# Side-chain changes in a minibinder against a DUF2237 domain-containing protein

The target was a DUF2237 domain-containing protein.

Target sequence: MKLVILTIFLFSIDVTSSKVEQTNVFGKRLQSCSTSPLTGYYRTGSCEWHGSSDYGVHTICAQMTNEFLAFTRSHGNDLSTSQNSSGFPGLHENDRWCLCAARWQEALAAKVAPPVILQATHRITLEYTKLSELRKNAYRNKNQRRMQPKK

Starting minibinder sequence: NEETRKELDKLLKIQSKRFKKSFKKTGKMGKEEKKVMNILEKMPPSLMSEKELEKVIKALRKQLGL

Computed backbone of the complex, before any changes:
Amino acid sequence: MKLVILTIFLFSIDVTSSKVEQTNVFGKRLQSCSTSPLTGYYRTGSCEWHGSSDYGVHTICAQMTNEFLAFTRSHGNDLSTSQNSSGFPGLHENDRWCLCAARWQEALAAKVAPPVILQATHRITLEYTKLSELRKNAYRNKNQRRMQPKK
Amino acid sequence: NEETRKELDKLLKIQSKRFKKSFKKTGKMGKEEKKVMNILEKMPPSLMSEKELEKVIKALRKQLGL
Repeated sequence: MKLVILTIFLFSIDVTSSKVEQTNVFGKRLQSCSTSPLTGYYRTGSCEWHGSSDYGVHTICAQMTNEFLAFTRSHGNDLSTSQNSSGFPGLHENDRWCLCAARWQEALAAKVAPPVILQATHRITLEYTKLSELRKNAYRNKNQRRMQPKK
Repeated sequence: NEETRKELDKLLKIQSKRFKKSFKKTGKMGKEEKKVMNILEKMPPSLMSEKELEKVIKALRKQLGL
């Protein structure tokens, strides 16, 4: 009976992720951001963070707007053009992408921050921006706008 | 190449400390930080060729004065 072998295999496949919990800004399980386009600094579809090698902290799951895409392009960050050599797909309106925290903050200061999917945004983001600012810019679908009937 | 990736990881850790300190102070990215950031936004190191890794390493060493 070789129970040790199973332990070794689990350790091998989980080396980097065992050090950093993947939780959202509410302290709950980090939800997927997008698999089409496939996003995440590690291209897992979730805005995971596994340490300081991602110094840009690509942890804000944001839904693209044409306004943000034009703005960030004019500030040296062209997310609209595909790059086949890197597999970067080029983003369009309504695509979801794990944005660099500083780029989101830059857009926030210019009042063009794209909507944020809070459940898919990693809690490490809170070292760079306030939860209150993320909540002010939270994505809301049609059903959420009608959660409470007015009196 | 494992040695190339270890060198990049070392430099990114140094860059991370500098960037965090600078960004918390100013709320802005420096010009050289944007260069490397723009590359990493589109192509994480796990997808880079050896040539691309060495290009990023050279840029980081120049920025860090190493």

All structures and changes in binding described here were predicted by computation, and none was measured.

## 1. Candidate V36I

The V36I change left predicted binding essentially unchanged, and the starting design remained the current lead. Valine and isoleucine at this position in the binder's second helix both rested against target Tyr55, so the extra methyl group found no new partner. Elsewhere, binder Phe23 lost contact with target Tyr128.

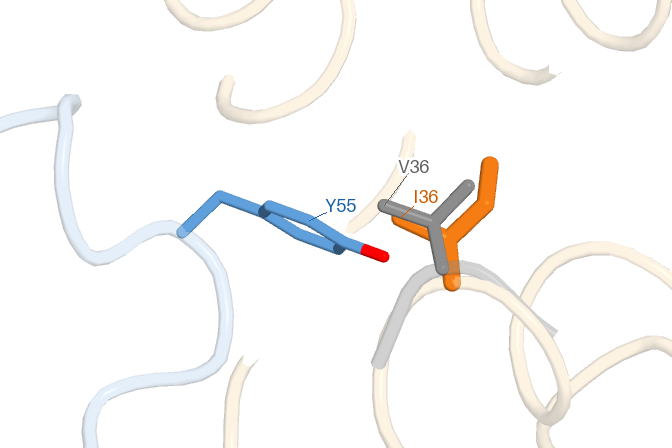
V36I beside target Tyr55, with the old side chain in gray, the new one in orange and target residues in blue. Here and below, any dashes link polar atoms that lie close in one sampled model; a bond that most other predictions lack is treated as absent in the text.

## 2. Candidate F23S

With F23S, predicted affinity decreased, and the change was dropped. Phe23, in the binder's first helix, had lain against target Ala102, Gln105 and Tyr128, whereas serine reached only Tyr128. A small polar group probably could not replace the surface covered by the ring. Binder Glu41 also lost its hydrogen bond to target Trp97.

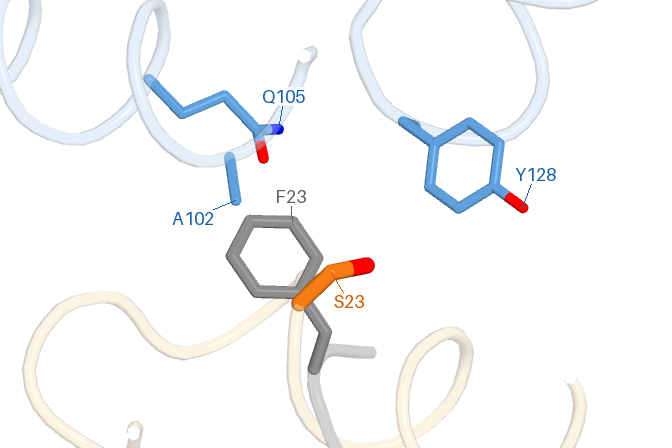
F23S with target Ala102, Gln105 and Tyr128.

## 3. Candidate E41Q

The E41Q candidate was predicted to bind better and became the current lead. In the binder's second helix, Glu41 had hydrogen-bonded to target His58 and Trp97 and touched Leu79. Glutamine instead lay against His58, hydrogen-bonded to Asn77 and made a backbone hydrogen bond to Arg43. A neutral amide can both donate and accept hydrogen bonds and costs less to bury than a carboxylate, which may explain the gain.

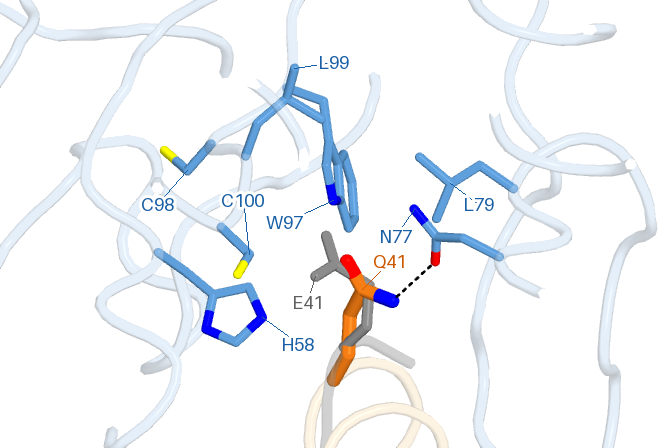
E41Q among target His58, Asn77, Leu79, Trp97, Cys98, Leu99 and Cys100.

## 4. Candidate Q15I

Predicted binding was much weaker with Q15I, which was rejected. Both side chains at this position in the binder's first helix met target Tyr55, and binder Lys20 even gained a packing contact with target Glu127. The contacts did not explain so large a loss.

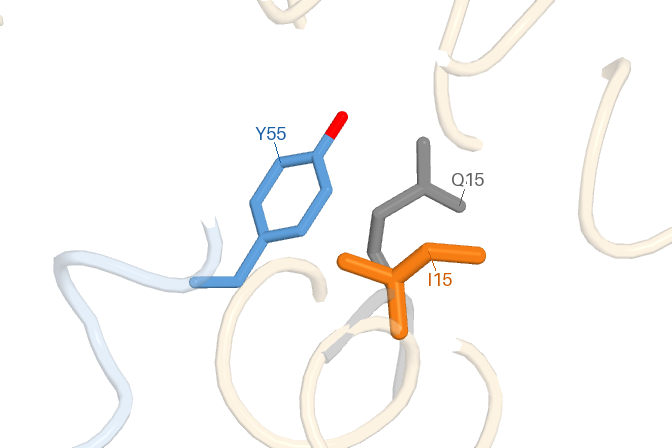
Q15I next to target Tyr55.

## 5. Candidate E33M

The E33M change was predicted to stabilize the complex and joined E41Q in the current lead. Position 33, in the binder's second helix, kept its backbone hydrogen bond to target Tyr55. The new contacts arose elsewhere, between binder Phe19 and target Tyr128 and between binder Met37 and target His58. Exchanging a charge for a flexible, nonpolar chain may have let the surrounding residues settle closer.

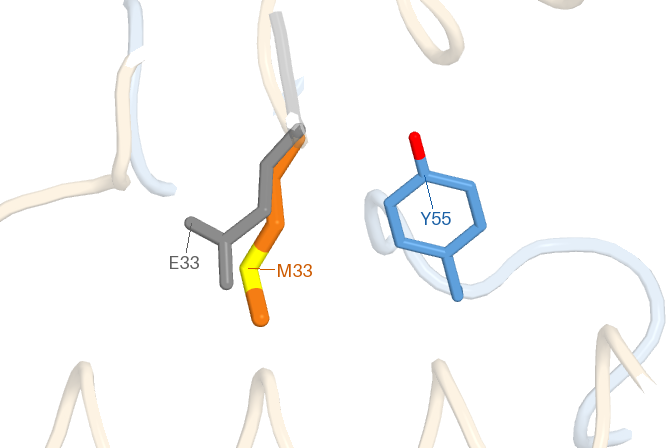
E33M alongside target Tyr55.

## 6. Candidate M33Y

Predicted affinity decreased sharply with M33Y, so methionine was retained. Met33 had made a backbone hydrogen bond to target Tyr55, but the tyrosine variant could not be placed reliably on the target. A rigid ring may have been too bulky where unbranched glutamate and methionine had fitted.

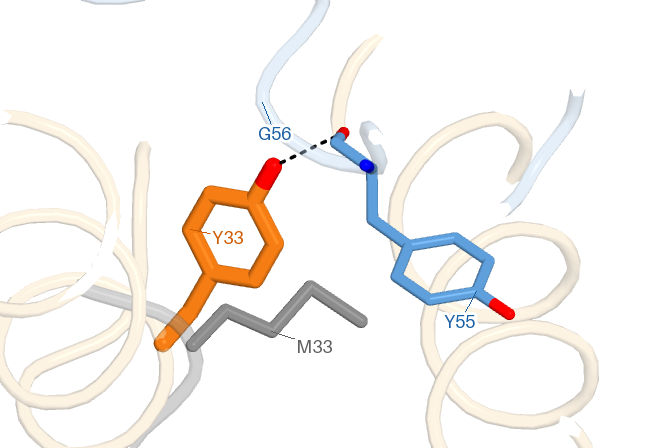
M33Y near target Tyr55 and Gly56.

## 7. Candidate N38M

The N38M candidate was predicted to bind far worse and was set aside. Asn38, in the binder's second helix, had hydrogen-bonded to target Arg103 and to the backbone of target Gly76. With methionine, the modelled complex was too uncertain to interpret. The loss of a short polar side chain able to make those bonds was a plausible cause.

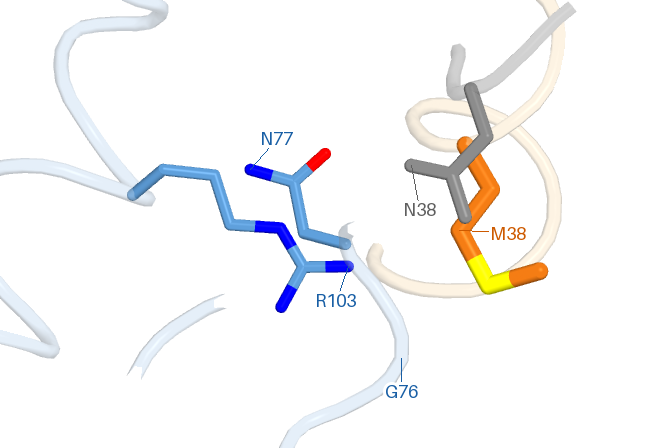
N38M with target Gly76, Asn77 and Arg103.

## 8. Candidate Q15W

The Q15W change was predicted to destabilize the complex severely and was not kept. Binder Gln15 had rested against target Tyr55, while tryptophan yielded no trustworthy binding arrangement. Crowding was possible, although the loss with the smaller isoleucine suggested that bulk was not the whole explanation.

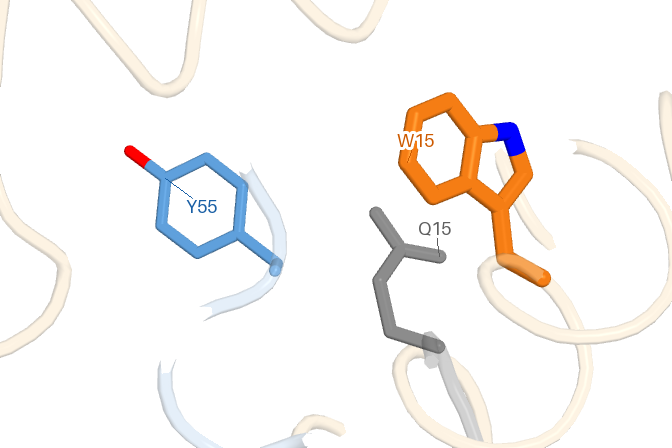
Q15W beside target Tyr55.

## 9. Candidate Q41E

Reverting position 41 with Q41E made predicted binding weaker, and glutamine stayed. Glutamate recovered its hydrogen bonds to target His58 and Trp97 and its contact with Leu79, but gave up the bonds to Asn77 and Arg43. Binder Met37 and Leu40 also lost touch with target His58 and Tyr41, respectively. The preference for the amide therefore held with Met33 present.

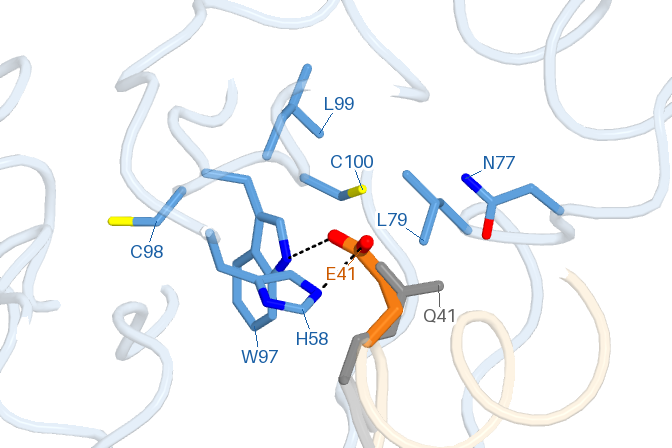
Q41E surrounded by target His58, Asn77, Leu79, Trp97, Cys98, Leu99 and Cys100.

## 10. Candidate Q41K

For Q41K, predicted affinity decreased greatly, and the current lead stood. Lysine abandoned glutamine's contacts with target Arg43, His58 and Asn77 and only grazed Gln83. Binder Met33 and Lys42 picked up target Tyr55 and Leu79, respectively, but binder Gln15 and Phe19 lost Tyr55, and Phe19 also lost target Tyr128. Together with the glutamate result, this suggested that the site preferred a neutral polar group to either charge.

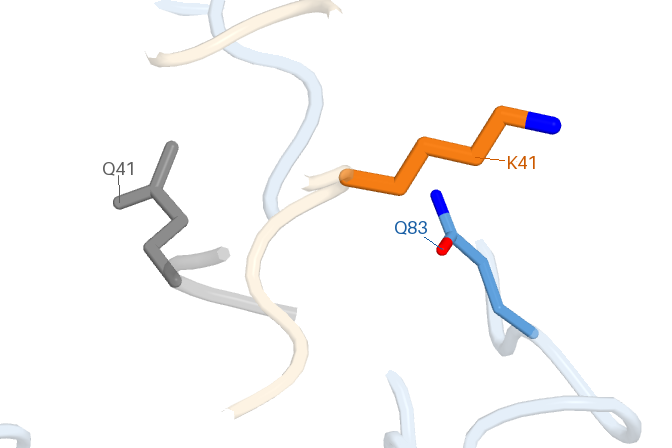
Q41K with target Gln83, showing the old binder superimposed on the new pose.

## 11. Candidate M43N

The M43N candidate was predicted to bind about as well as the current lead and was not adopted. In the loop after the binder's second helix, methionine and asparagine both touched target Ser86. This contact apparently did not require a hydrophobic side chain.

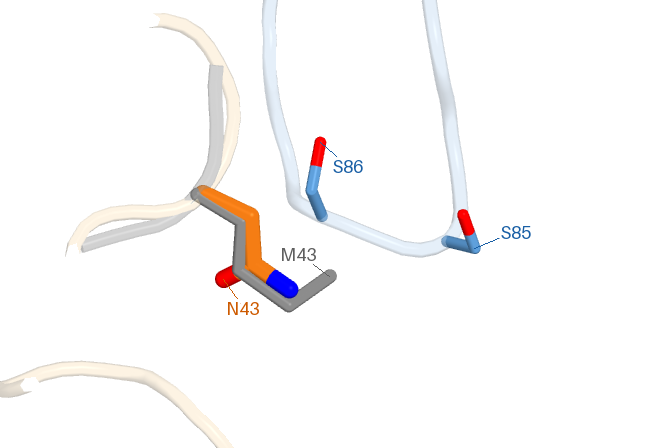
M43N near target Ser85 and Ser86.

## 12. Candidate M37E

Predicted binding was stronger with M37E, which was added to E33M and E41Q in the current lead. Met37, in the binder's second helix, had lain against target Tyr55, Gly56, His58 and Cys100. Glutamate kept the Tyr55 and Cys100 contacts and the backbone hydrogen bond to Tyr55, lost Gly56, and now hydrogen-bonded to His58. It probably succeeded by placing an acceptor near the histidine on a similarly slender chain.

Elsewhere, binder Ser16 gained a hydrogen bond to the backbone of target Ser52, and binder Gln41 reached target Leu79. Binder Met29 exchanged target Arg103 for Tyr55, and binder Leu40 lost target Tyr41.

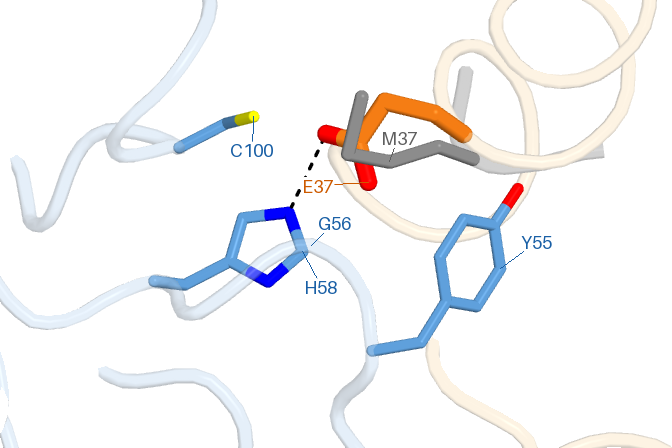
M37E with target Tyr55, Gly56, His58 and Cys100.

## 13. Candidate L47F

Predicted affinity hardly moved with L47F, so leucine remained. This binder loop residue had only brushed target Arg43 and Ser86, whereas phenylalanine lay against Arg43. Aromatic rings can pair well with arginine, but this apparently peripheral contact brought no clear benefit.

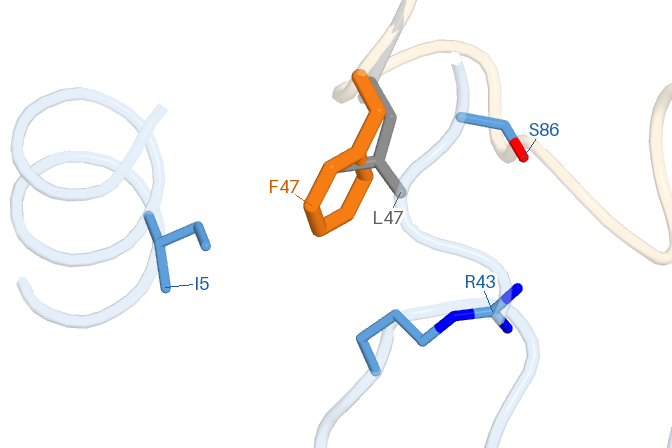
L47F with target Ile5, Arg43 and Ser86.

## 14. Candidate Q15E

The Q15E change made predicted binding much weaker and was discarded. Glutamate still met target Tyr55, and binder Met33 gained packing against it, but binder Met29 and Glu37 lost theirs. The hydrogen bond from binder Ser16 to target Ser52 also disappeared. Because glutamate closely matches glutamine in shape, the result pointed to a role for the neutral amide.

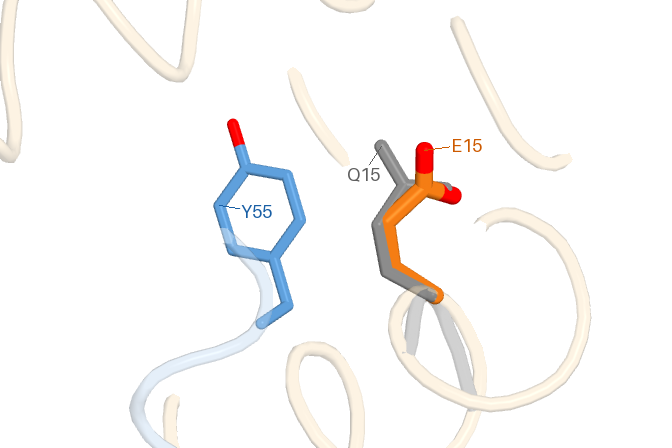
Q15E against target Tyr55.

## 15. Candidate Q15A

With Q15A, the binder was predicted to bind far worse, and glutamine was again retained. Alanine still touched target Tyr55, as binder Met33 now did, but binder Phe19 and Met29 lost that residue and binder Ser16 lost its bond to target Ser52. Small, branched, aromatic and acidic replacements had all fared badly. Gln15 may have helped to organize the binder around Tyr55, although no hydrogen bond to the target accounted for this.

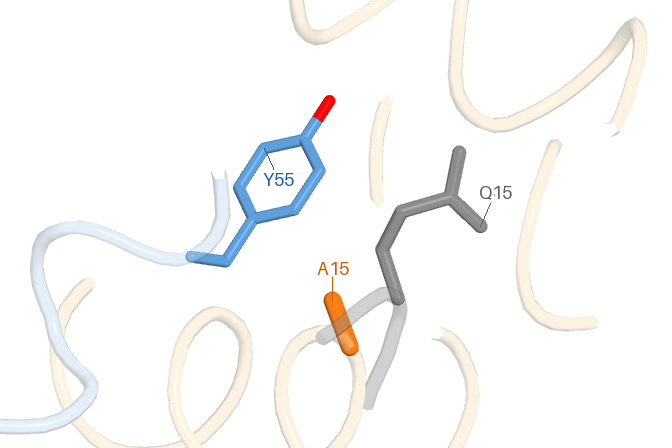
Q15A next to target Tyr55.

## 16. Candidate K20R

The K20R change was predicted to leave the stability of the complex about the same and was not carried forward. Arginine, in the binder's first helix, kept lysine's contact with target Tyr128 but not its salt bridge to Glu127. Binder Lys13 gained target Ser53, while binder Lys42 lost target Gln83. The salt bridge thus appeared dispensable, or its loss was offset.

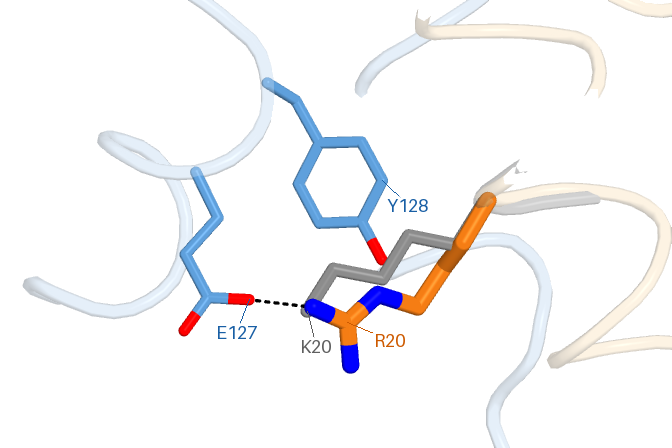
K20R with target Glu127 and Tyr128.

## 17. Candidate E37Y

The E37Y change was predicted to destabilize the complex strongly and was rejected. Binder Glu37 had fitted against target Tyr55 and Cys100 while hydrogen-bonding to His58, but no dependable model of the complex emerged with tyrosine. A space that accepted methionine and glutamate was probably too narrow for the ring.

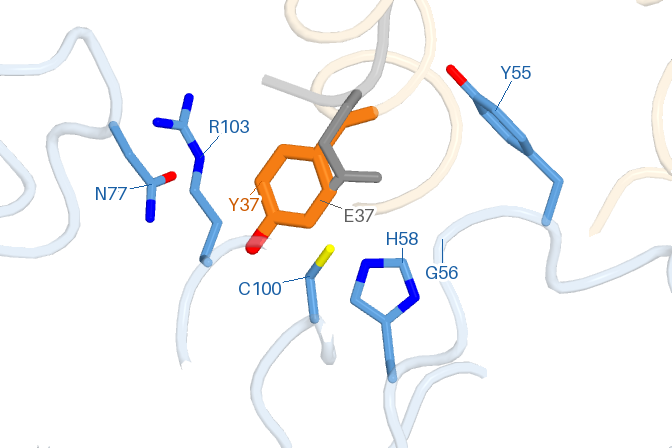
E37Y among target Tyr55, Gly56, His58, Asn77, Cys100 and Arg103.

## The final design and the preferences of the target

The best design combined E33M+M37E+E41Q. Its predicted binding was much stronger than that of the starting design, and its interface was modelled with confidence.

Final sequence: NEETRKELDKLLKIQSKRFKKSFKKTGKMGKEMKKVENILQKMPPSLMSEKELEKVIKALRKQLGL

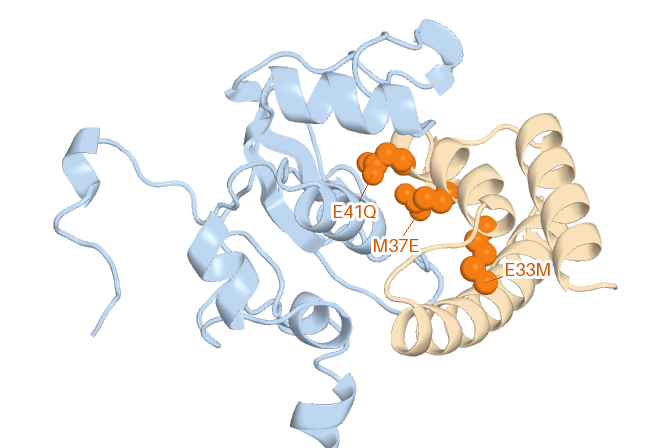
The whole final complex, with the target in pale blue, the binder in pale orange and the side chains that differ from the start as orange spheres.

The predictions favored a binder that enclosed target Tyr55, using Leu12, Gln15, Ser16 and Phe19 from the first helix, Met29 from the connecting loop, and Val36, Glu37 and Leu40 from the second helix. Glutamine was strongly preferred at position 15. Binder positions 33 and 37, whose backbones hydrogen-bonded to Tyr55, did best with flexible, unbranched side chains: methionine at 33, and at 37 a glutamate that could bond to target His58.

Around this center, the predictions favored phenylalanine over serine at binder position 23, facing target Ala102, Gln105 and Tyr128. They also favored the short amide of binder Asn38, which bridged target Gly76 and Arg103. A neutral glutamine was best at binder position 41, although in the final model it touched only target Leu79, so its advantage could not be tied to a particular hydrogen bond. Binder positions 20, 36, 43 and 47 each tolerated the one alternative tried, without gain.

The changes to avoid, on these predictions, were replacing Gln15, placing bulky rings at 33 or 37, removing the ring at 23, losing the polar group at 38, and putting a charge at 41, especially that of lysine.